# Editing a minibinder against a DUF3253 domain-containing protein

The target was a DUF3253 domain-containing protein from leotiomyceta, or possibly one domain of it.

Target sequence: MEPADALLRARLHAVLVQRHHPKTICPSEAARSLSPQELAEIGVREWRDAMPAIRRLVFDARAAGEVEVLQRGAVVGQEVPADAIRGPIRVRRVQESKT

Starting binder, 75 residues: MLEFLKAQDRINDAKYASLIAYDNFLDDMTVAGGGRRARRLQKELNRSLEAAWEVYETLVRLSRMIRAEERRLAQ

The two are predicted to dock like this:
């Protein structure tokens, strides 16, 4: 695992745990939380440059069944590939079943 | 030109902050119930928010284009 991915995964997870199901977060909140030092550590100049990596990590987590992705307030089904999802997204952790 | 770009950056940051606050507000307002009017209002607000994000993304793209052109002309 690359060090940049580990940092971004930790920041994404930190934002995800702040809001509980059914609430969601915007992935950009993880990018905006990066300090100037953290931006330098991952090799980018500003928070927007971290967004492609964060997006990839979101969809990796969706594929692993850990999160779901939403658009316009509705869950985007797992059958929709990441490159077919256009425009702003929201993310939340999958609610653990009690059954 | 530097002062213009700095002002543009401040404006884009303020727009982002407003959009995130609104985005989170709508997410917080996810409440079961309400009638047909409540569902219609939420649908309209989500569409408005989507349009506002598209405008914001366009403004950021323009800011990047202007910076790229400025660098080209400085060569």
């Amino acid at each position: 695992m690359e060090p940049a991915d580990a940092l971004l995964r930790a920041r994404l997870h930190a934002v995800l745990v702040q809001r509980h199901h059914p609430k969601t977060i915007c992935p950009s909140e993880a990018a905006r939380s990066l300090s100037p030092q953290e931006l330098a550590e991952i090799g980018v100049r500003e928070w927007r440059d971290a967004m492609p990596a964060i997006r990839r990590l979101v969809f990796d987590a969706r594929a692993a069944g850990e999160v779901e992705v939403l658009q316009r307030g509705a869950v985007v089904g797992q059958e929709v590939p990441a490159d077919a999802i256009r425009g702003p997204i929201r993310v939340r952790r999958v609610q653990e079943s009690k059954t | 030109m530097l002062e213009f770009l700095k002002a543009q950056d401040r404006i884009n940051d303020a727009k982002y902050a407003s959009l995130i606050a609104y985005d989170n507000f709508l997410d917080d307002m996810t409440v079961a119930g309400g009638g047909r009017r409540a569902r219609r209002l939420q649908k309209e607000l989500n569409r408005s928010l989507e349009a506002a994000w598209e405008v914001y993304e366009t403004l950021v793209r323009l800011s990047r284009m202007i910076r790229a052109e400025e660098r080209r002309l400085a060569q």

The site was rich in positive charge, and the binder met it with two helices. On binder helix 1, Asp13 formed salt bridges with target Arg32 and Arg48, while Asp23, Asp27 and Asp28 faced a cluster of target Arg19, Lys23 and Arg90. Between these patches lay binder Tyr16 and Ile20. Helix 2 ran past target Arg72 and Pro88 toward Arg48 and the acidic Glu46 and Asp49.

All structures and binding effects described here were predicted by computer, and none was measured. Each mutant was built on the baseline, the best design so far, and its edits were carried forward only if it improved on that design.

## 1. G33S, L49A

With G33S and L49A, computed binding went down. Neither binder Gly33, in the loop, nor Leu49, on helix 2, had steadily touched the target, and the mutant could not be placed reliably. The contacts did not explain the loss.

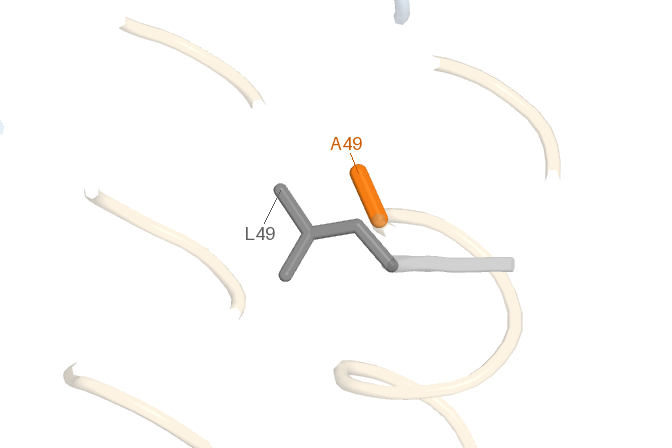
L49A laid onto the baseline pose, with the old side chain gray and the new one orange; target residues, blue in other close-ups, were too distant to draw. Throughout, dashed lines are the polar contacts of just the one model drawn; only those that persist from model to model count as bonds in the text.

## 2. D23E, N24D, V60E

The mutant carrying D23E, N24D and V60E was expected to be a weaker binder. Binder Asp23 had formed a salt bridge with target Arg90, Asn24 had hydrogen-bonded to the same arginine, and Val60 had rested against target Arg48. The new contacts were uncertain. Aspartate lacks asparagine's hydrogen-bond donor, which may have mattered at position 24.

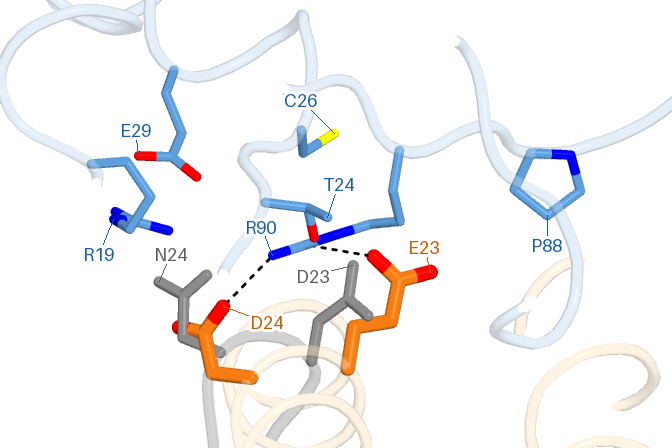
N24D and D23E near target Arg19, Glu29 and Arg90.

## 3. I20T, D23T, D27N

Computed binding fell after I20T, D23T and D27N. Binder Ile20 had covered target Cys26, Asp23 had paired with target Arg90, and Asp27 had bridged target Arg19 and Arg90. No dependable pose emerged. Removing negative charge and nonpolar surface together plausibly loosened helix 1 from this basic patch.

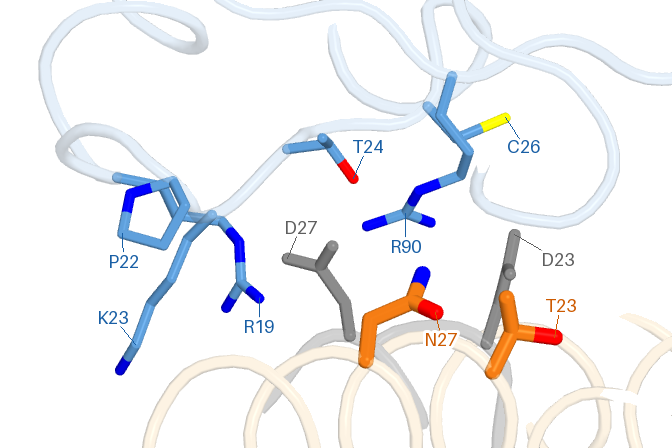
D27N and D23T laid onto the baseline pose beside target Arg19, Thr24 and Arg90.

## 4. D23E, N24F, R72A

Combining D23E, N24F and R72A lowered computed binding. The binder's own Arg72 had made no lasting contact, whereas its Asp23 and Asn24 had both engaged target Arg90. Phenylalanine cannot replace asparagine's hydrogen bond, a possible cost, although the mutant's placement was too uncertain to confirm it.

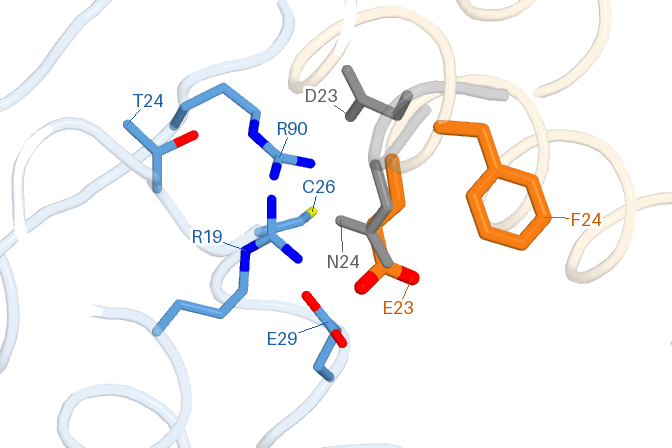
D23E and N24F overlaid on the baseline pose near target Arg19, Glu29 and Arg90.

## 5. D28E, E50R, R64K

A weaker binder was predicted from D28E, E50R and R64K. Each old residue had formed salt bridges: binder Asp28 with target Arg19 and Lys23, Glu50 with target Arg72, and Arg64 with target Glu46 and Asp49. The new arrangement was unresolved. Only E50R reversed a charge, so repulsion from target Arg72 was a reasonable suspect.

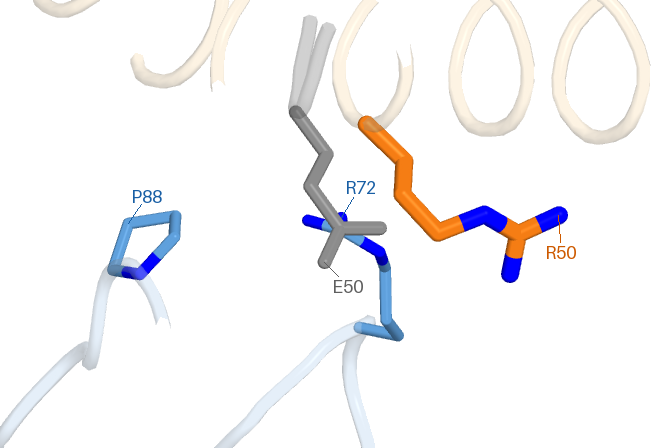
E50R with target Arg72 and Pro88.

## 6. N24E, V60I, R64I

N24E, V60I and R64I sent computed binding down and left the pose in doubt. Isoleucine at binder position 64 could not keep the salt bridges to target Glu46 and Asp49. Position 24 also traded the amide that had bonded to target Arg90 for a longer acid. Either could have contributed, as could the extra bulk at position 60.

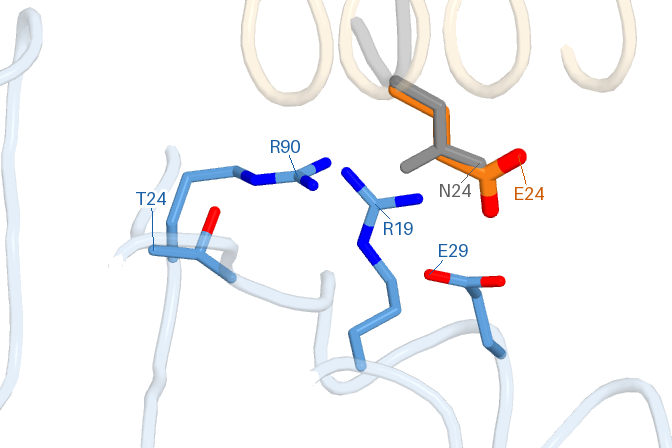
N24E laid onto the baseline pose among target Arg19, Thr24, Glu29 and Arg90.

## 7. K15F, I20E

With K15F and I20E, the design was expected to bind more weakly. Binder Lys15 had lacked a steady partner, while Ile20 had lain against target Cys26. No trustworthy new contacts were available, but burying a charged glutamate there would probably have carried a cost in shedding water.

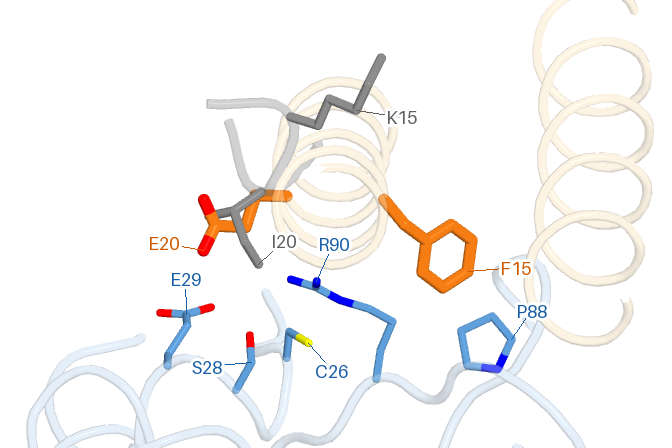
I20E and K15F, with target Cys26, Ser28 and Glu29.

## 8. N12S, I20V, N24D

Computed binding dropped with N12S, I20V and N24D, and the mutant found no clear position. Binder Asn12 had only grazed target Arg48. Likelier causes were the smaller valine opposite target Cys26 or the loss of the amide beside target Arg90, though the edits could not be separated.

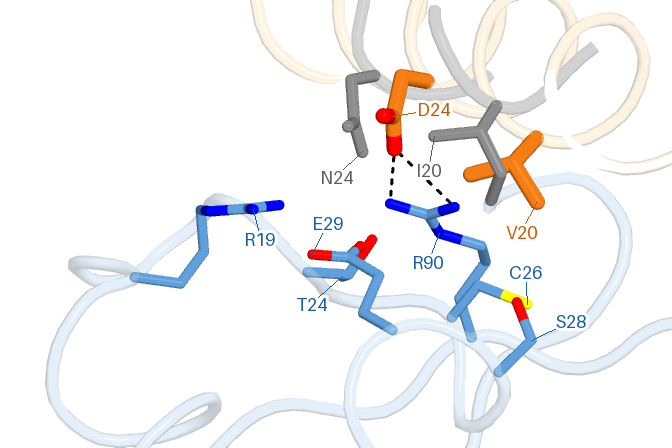
N24D and I20V near target Cys26, Glu29 and Arg90.

## 9. Y16Q, N24D

Y16Q together with N24D gave a weaker predicted binder. Binder Tyr16 had hydrogen-bonded to target Ser28 and nestled against Ser28, Arg32 and Trp47. Glutamine can make hydrogen bonds but lacks a broad ring for packing. The new pose was unreliable, and N24D might also have accounted for the decline.

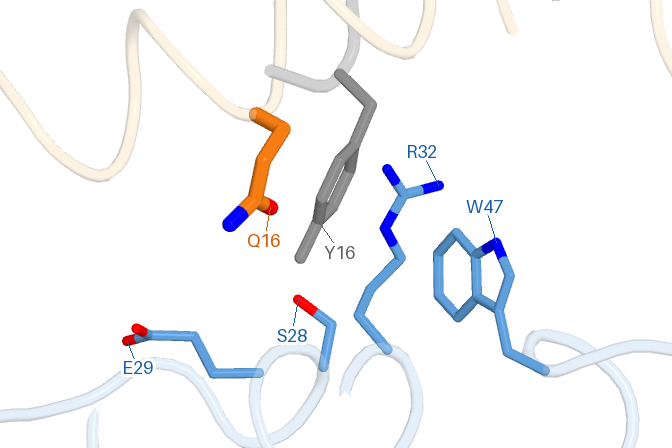
Y16Q overlaid on the baseline pose with target Ser28, Arg32 and Trp47.

## 10. Y16D, D23E, R64E

After Y16D, D23E and R64E, computed binding went down, with no settled pose. The binder lost the ring that had met target Arg32 and Trp47, and its position 64 turned acidic opposite target Glu46 and Asp49. Lost packing and charge repulsion were both plausible causes.

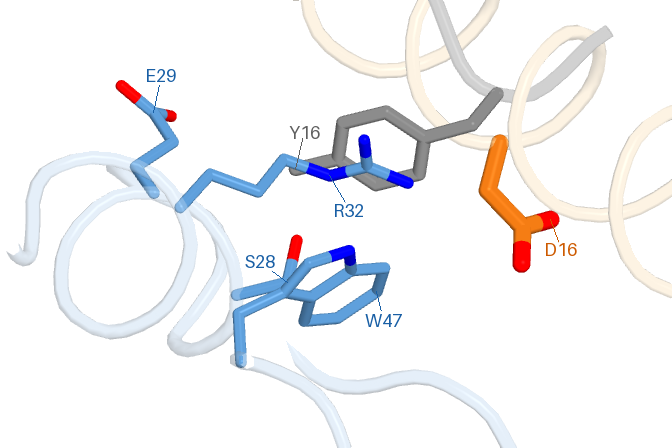
Y16D beside target Ser28, Glu29, Arg32 and Trp47.

## 11. N46E, V60Y

The pair N46E and V60Y was expected to weaken binding. Binder Asn46 had leaned on target Arg72, and Val60 on target Arg48. An acid and an aromatic ring can each suit arginine, so without a reliable new pose the result remained unexplained.

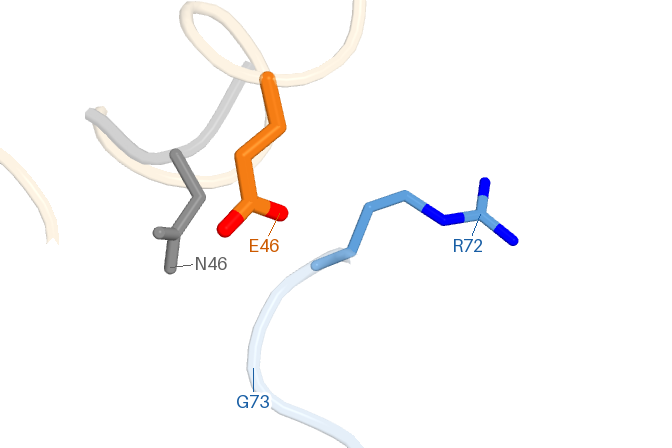
N46E with target Arg72 and Gly73.

## 12. D13E, Y16Q, D27Q

D13E, Y16Q and D27Q reduced computed binding. They lengthened the binder acid paired with target Arg32 and Arg48, removed the ring against target Trp47, and neutralized a partner of target Arg19 and Arg90. The resulting contacts were unclear. Every replacement of binder Tyr16 had accompanied a loss, which suggested that the ring mattered, although it was never edited alone.

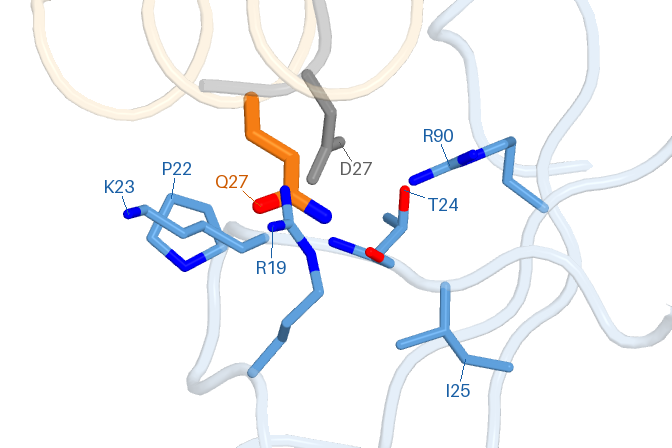
D27Q laid onto the baseline pose near target Arg19, Thr24 and Arg90.

## 13. D23E, N46D, V60W

With D23E, N46D and V60W, computed binding went up, and this mutant became the baseline. Binder Glu23 kept the salt bridge to target Arg90, and Asp46 still lay against target Arg72. Binder Trp60 reached target Met51 as well as Arg48, so its large ring may have supplied useful packing.

The pose also shifted. Binder Asp9 took over from Asp13 in pairing with target Arg48, Asn24 gained a backbone hydrogen bond with target Arg19, and Leu49 met target Arg72. Binder Tyr16 lost its hold on target Ser28. No single edit could be credited.

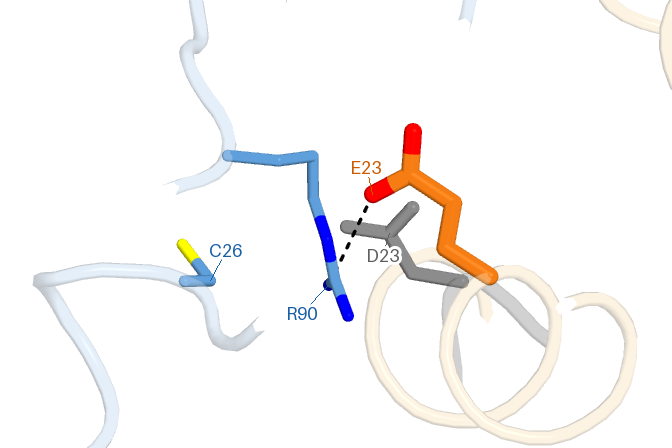
D23E with target Cys26 and Arg90.

## 14. D27Q, Y56F, E70Q

D27Q, Y56F and E70Q left computed binding about unchanged, and they were not kept. Binder Gln27 gave up the old salt bridges but hydrogen-bonded to target Arg19 and Thr24, suggesting that a neutral polar group could serve there. Binder Phe56 lost tyrosine's packing against target Gly87 and Pro88, and Gln70 lost a salt bridge to target Arg45.

Elsewhere, binder Trp60 left target Arg48 and Met51. New packing of binder Tyr16 on target Ser28, and of Leu49 on target Arg90, may have offset these losses.

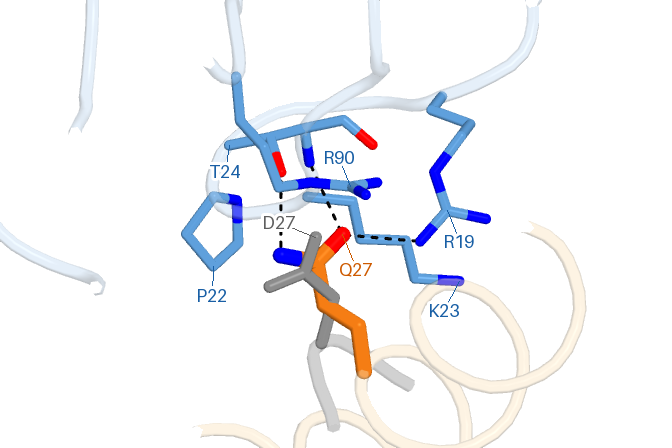
D27Q among target Arg19, Lys23, Thr24 and Arg90.

## 15. E23N, W60V, R64K

The mutant with E23N, W60V and R64K was expected to be a far weaker binder and could not be positioned with confidence. Binder Arg64 no longer had a steady partner in this baseline. The likelier costs were losing the charge that paired with target Arg90 and the ring that covered target Arg48 and Met51.

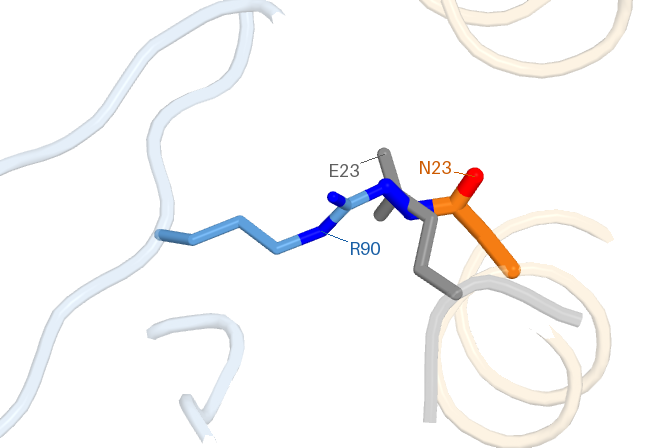
E23N beside target Arg90.

## 16. E23K, N24L, Y56F

Computed binding fell sharply with E23K, N24L and Y56F, and the pose became uncertain. Binder Lys23 put a positive charge where an acid had paired with target Arg90, and Leu24 could not hydrogen-bond to that arginine through its side chain. Since Y56F had been tolerated in mutant 14, the helix 1 edits were the stronger suspects.

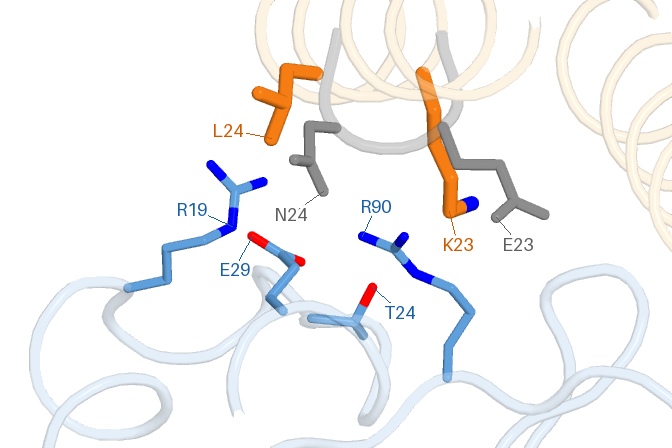
N24L and E23K overlaid on the baseline pose near target Arg19, Glu29 and Arg90.

## 17. G33S, E57L

Computed binding rose sharply with G33S and E57L, and both edits joined the baseline. Neither binder position steadily touched the target before or after. Elsewhere, binder Tyr16 regained its hydrogen bond to target Ser28 and its packing against Ser28 and Arg32. Binder Leu49 left target Arg72, and Tyr56 left target Gly87 and Pro88.

The effect was presumably indirect. Leucine at position 57 on helix 2 might have adjusted how the helices sat together, or serine might have restrained the loop. G33S had also appeared in the weaker mutant 1, so it did not guarantee a gain.

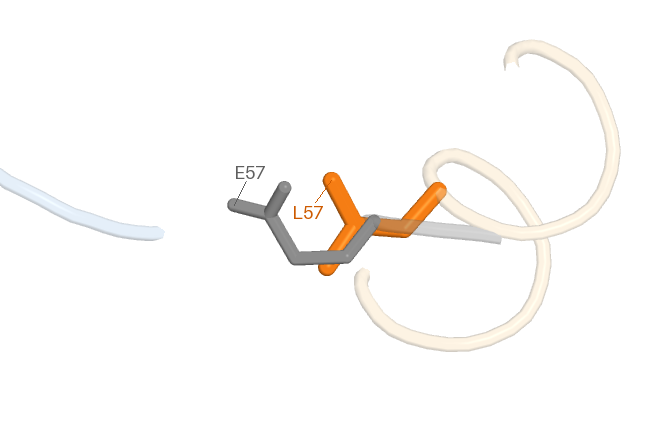
E57L, with no target residue near enough to draw.

## The best design and what the predictions favored

Mutant 17 was the best overall, carrying D23E, G33S, N46D, E57L and V60W. It was expected to be a far stronger binder than the start, and its interface was predicted with confidence.

Final binder: MLEFLKAQDRINDAKYASLIAYENFLDDMTVASGGRRARRLQKELDRSLEAAWEVYLTLWRLSRMIRAEERRLAQ

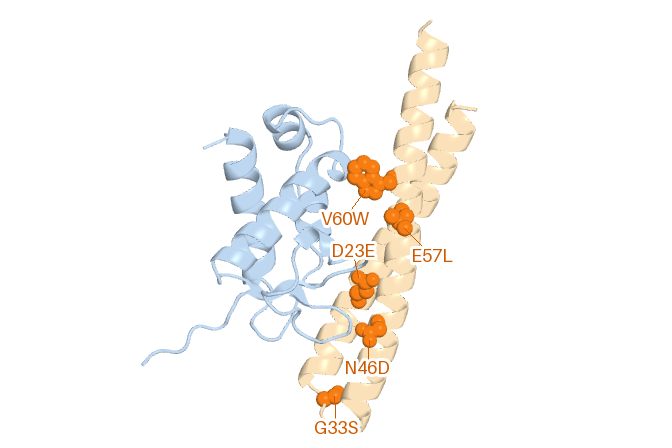
The final complex, with the target pale blue, the binder pale orange and side chains that differ from the start as orange spheres.

On binder helix 1, the predictions favored acidic and polar groups facing the target's basic residues. Glu23 paired with target Arg90, Asp27 with target Arg19 and Arg90, and Asp28 with target Arg19 and Lys23, though glutamine appeared tolerable at 27. Binder Asp9 and Asp13 paired with target Arg48 and Arg32, respectively. Binder Asn24 hydrogen-bonded to both target Glu29 and Arg90, suggesting why an amide, both donor and acceptor, suited that position. Binder Tyr16 supplied a ring against target Arg32 and Trp47, and Ile20 a nonpolar surface against target Cys26.

On helix 2, the favored design set Trp53 against target Pro88, Tyr56 against target Trp47 and Met51, and Trp60 against target Arg48 and Pro52. Binder Asp46 and Glu50 met target Arg72, while binder Arg67 paired with target Glu46 and Asp49. Binder Ser33 and Leu57 were favored together despite making no steady contact.

The predictions disfavored mutants that removed the binder's ring at 16, shrank position 20 or made it polar, took the acid from 23, replaced the amide at 24, or reversed the charge at 50. Because all edits came in combinations, each of these cautions remained an inference.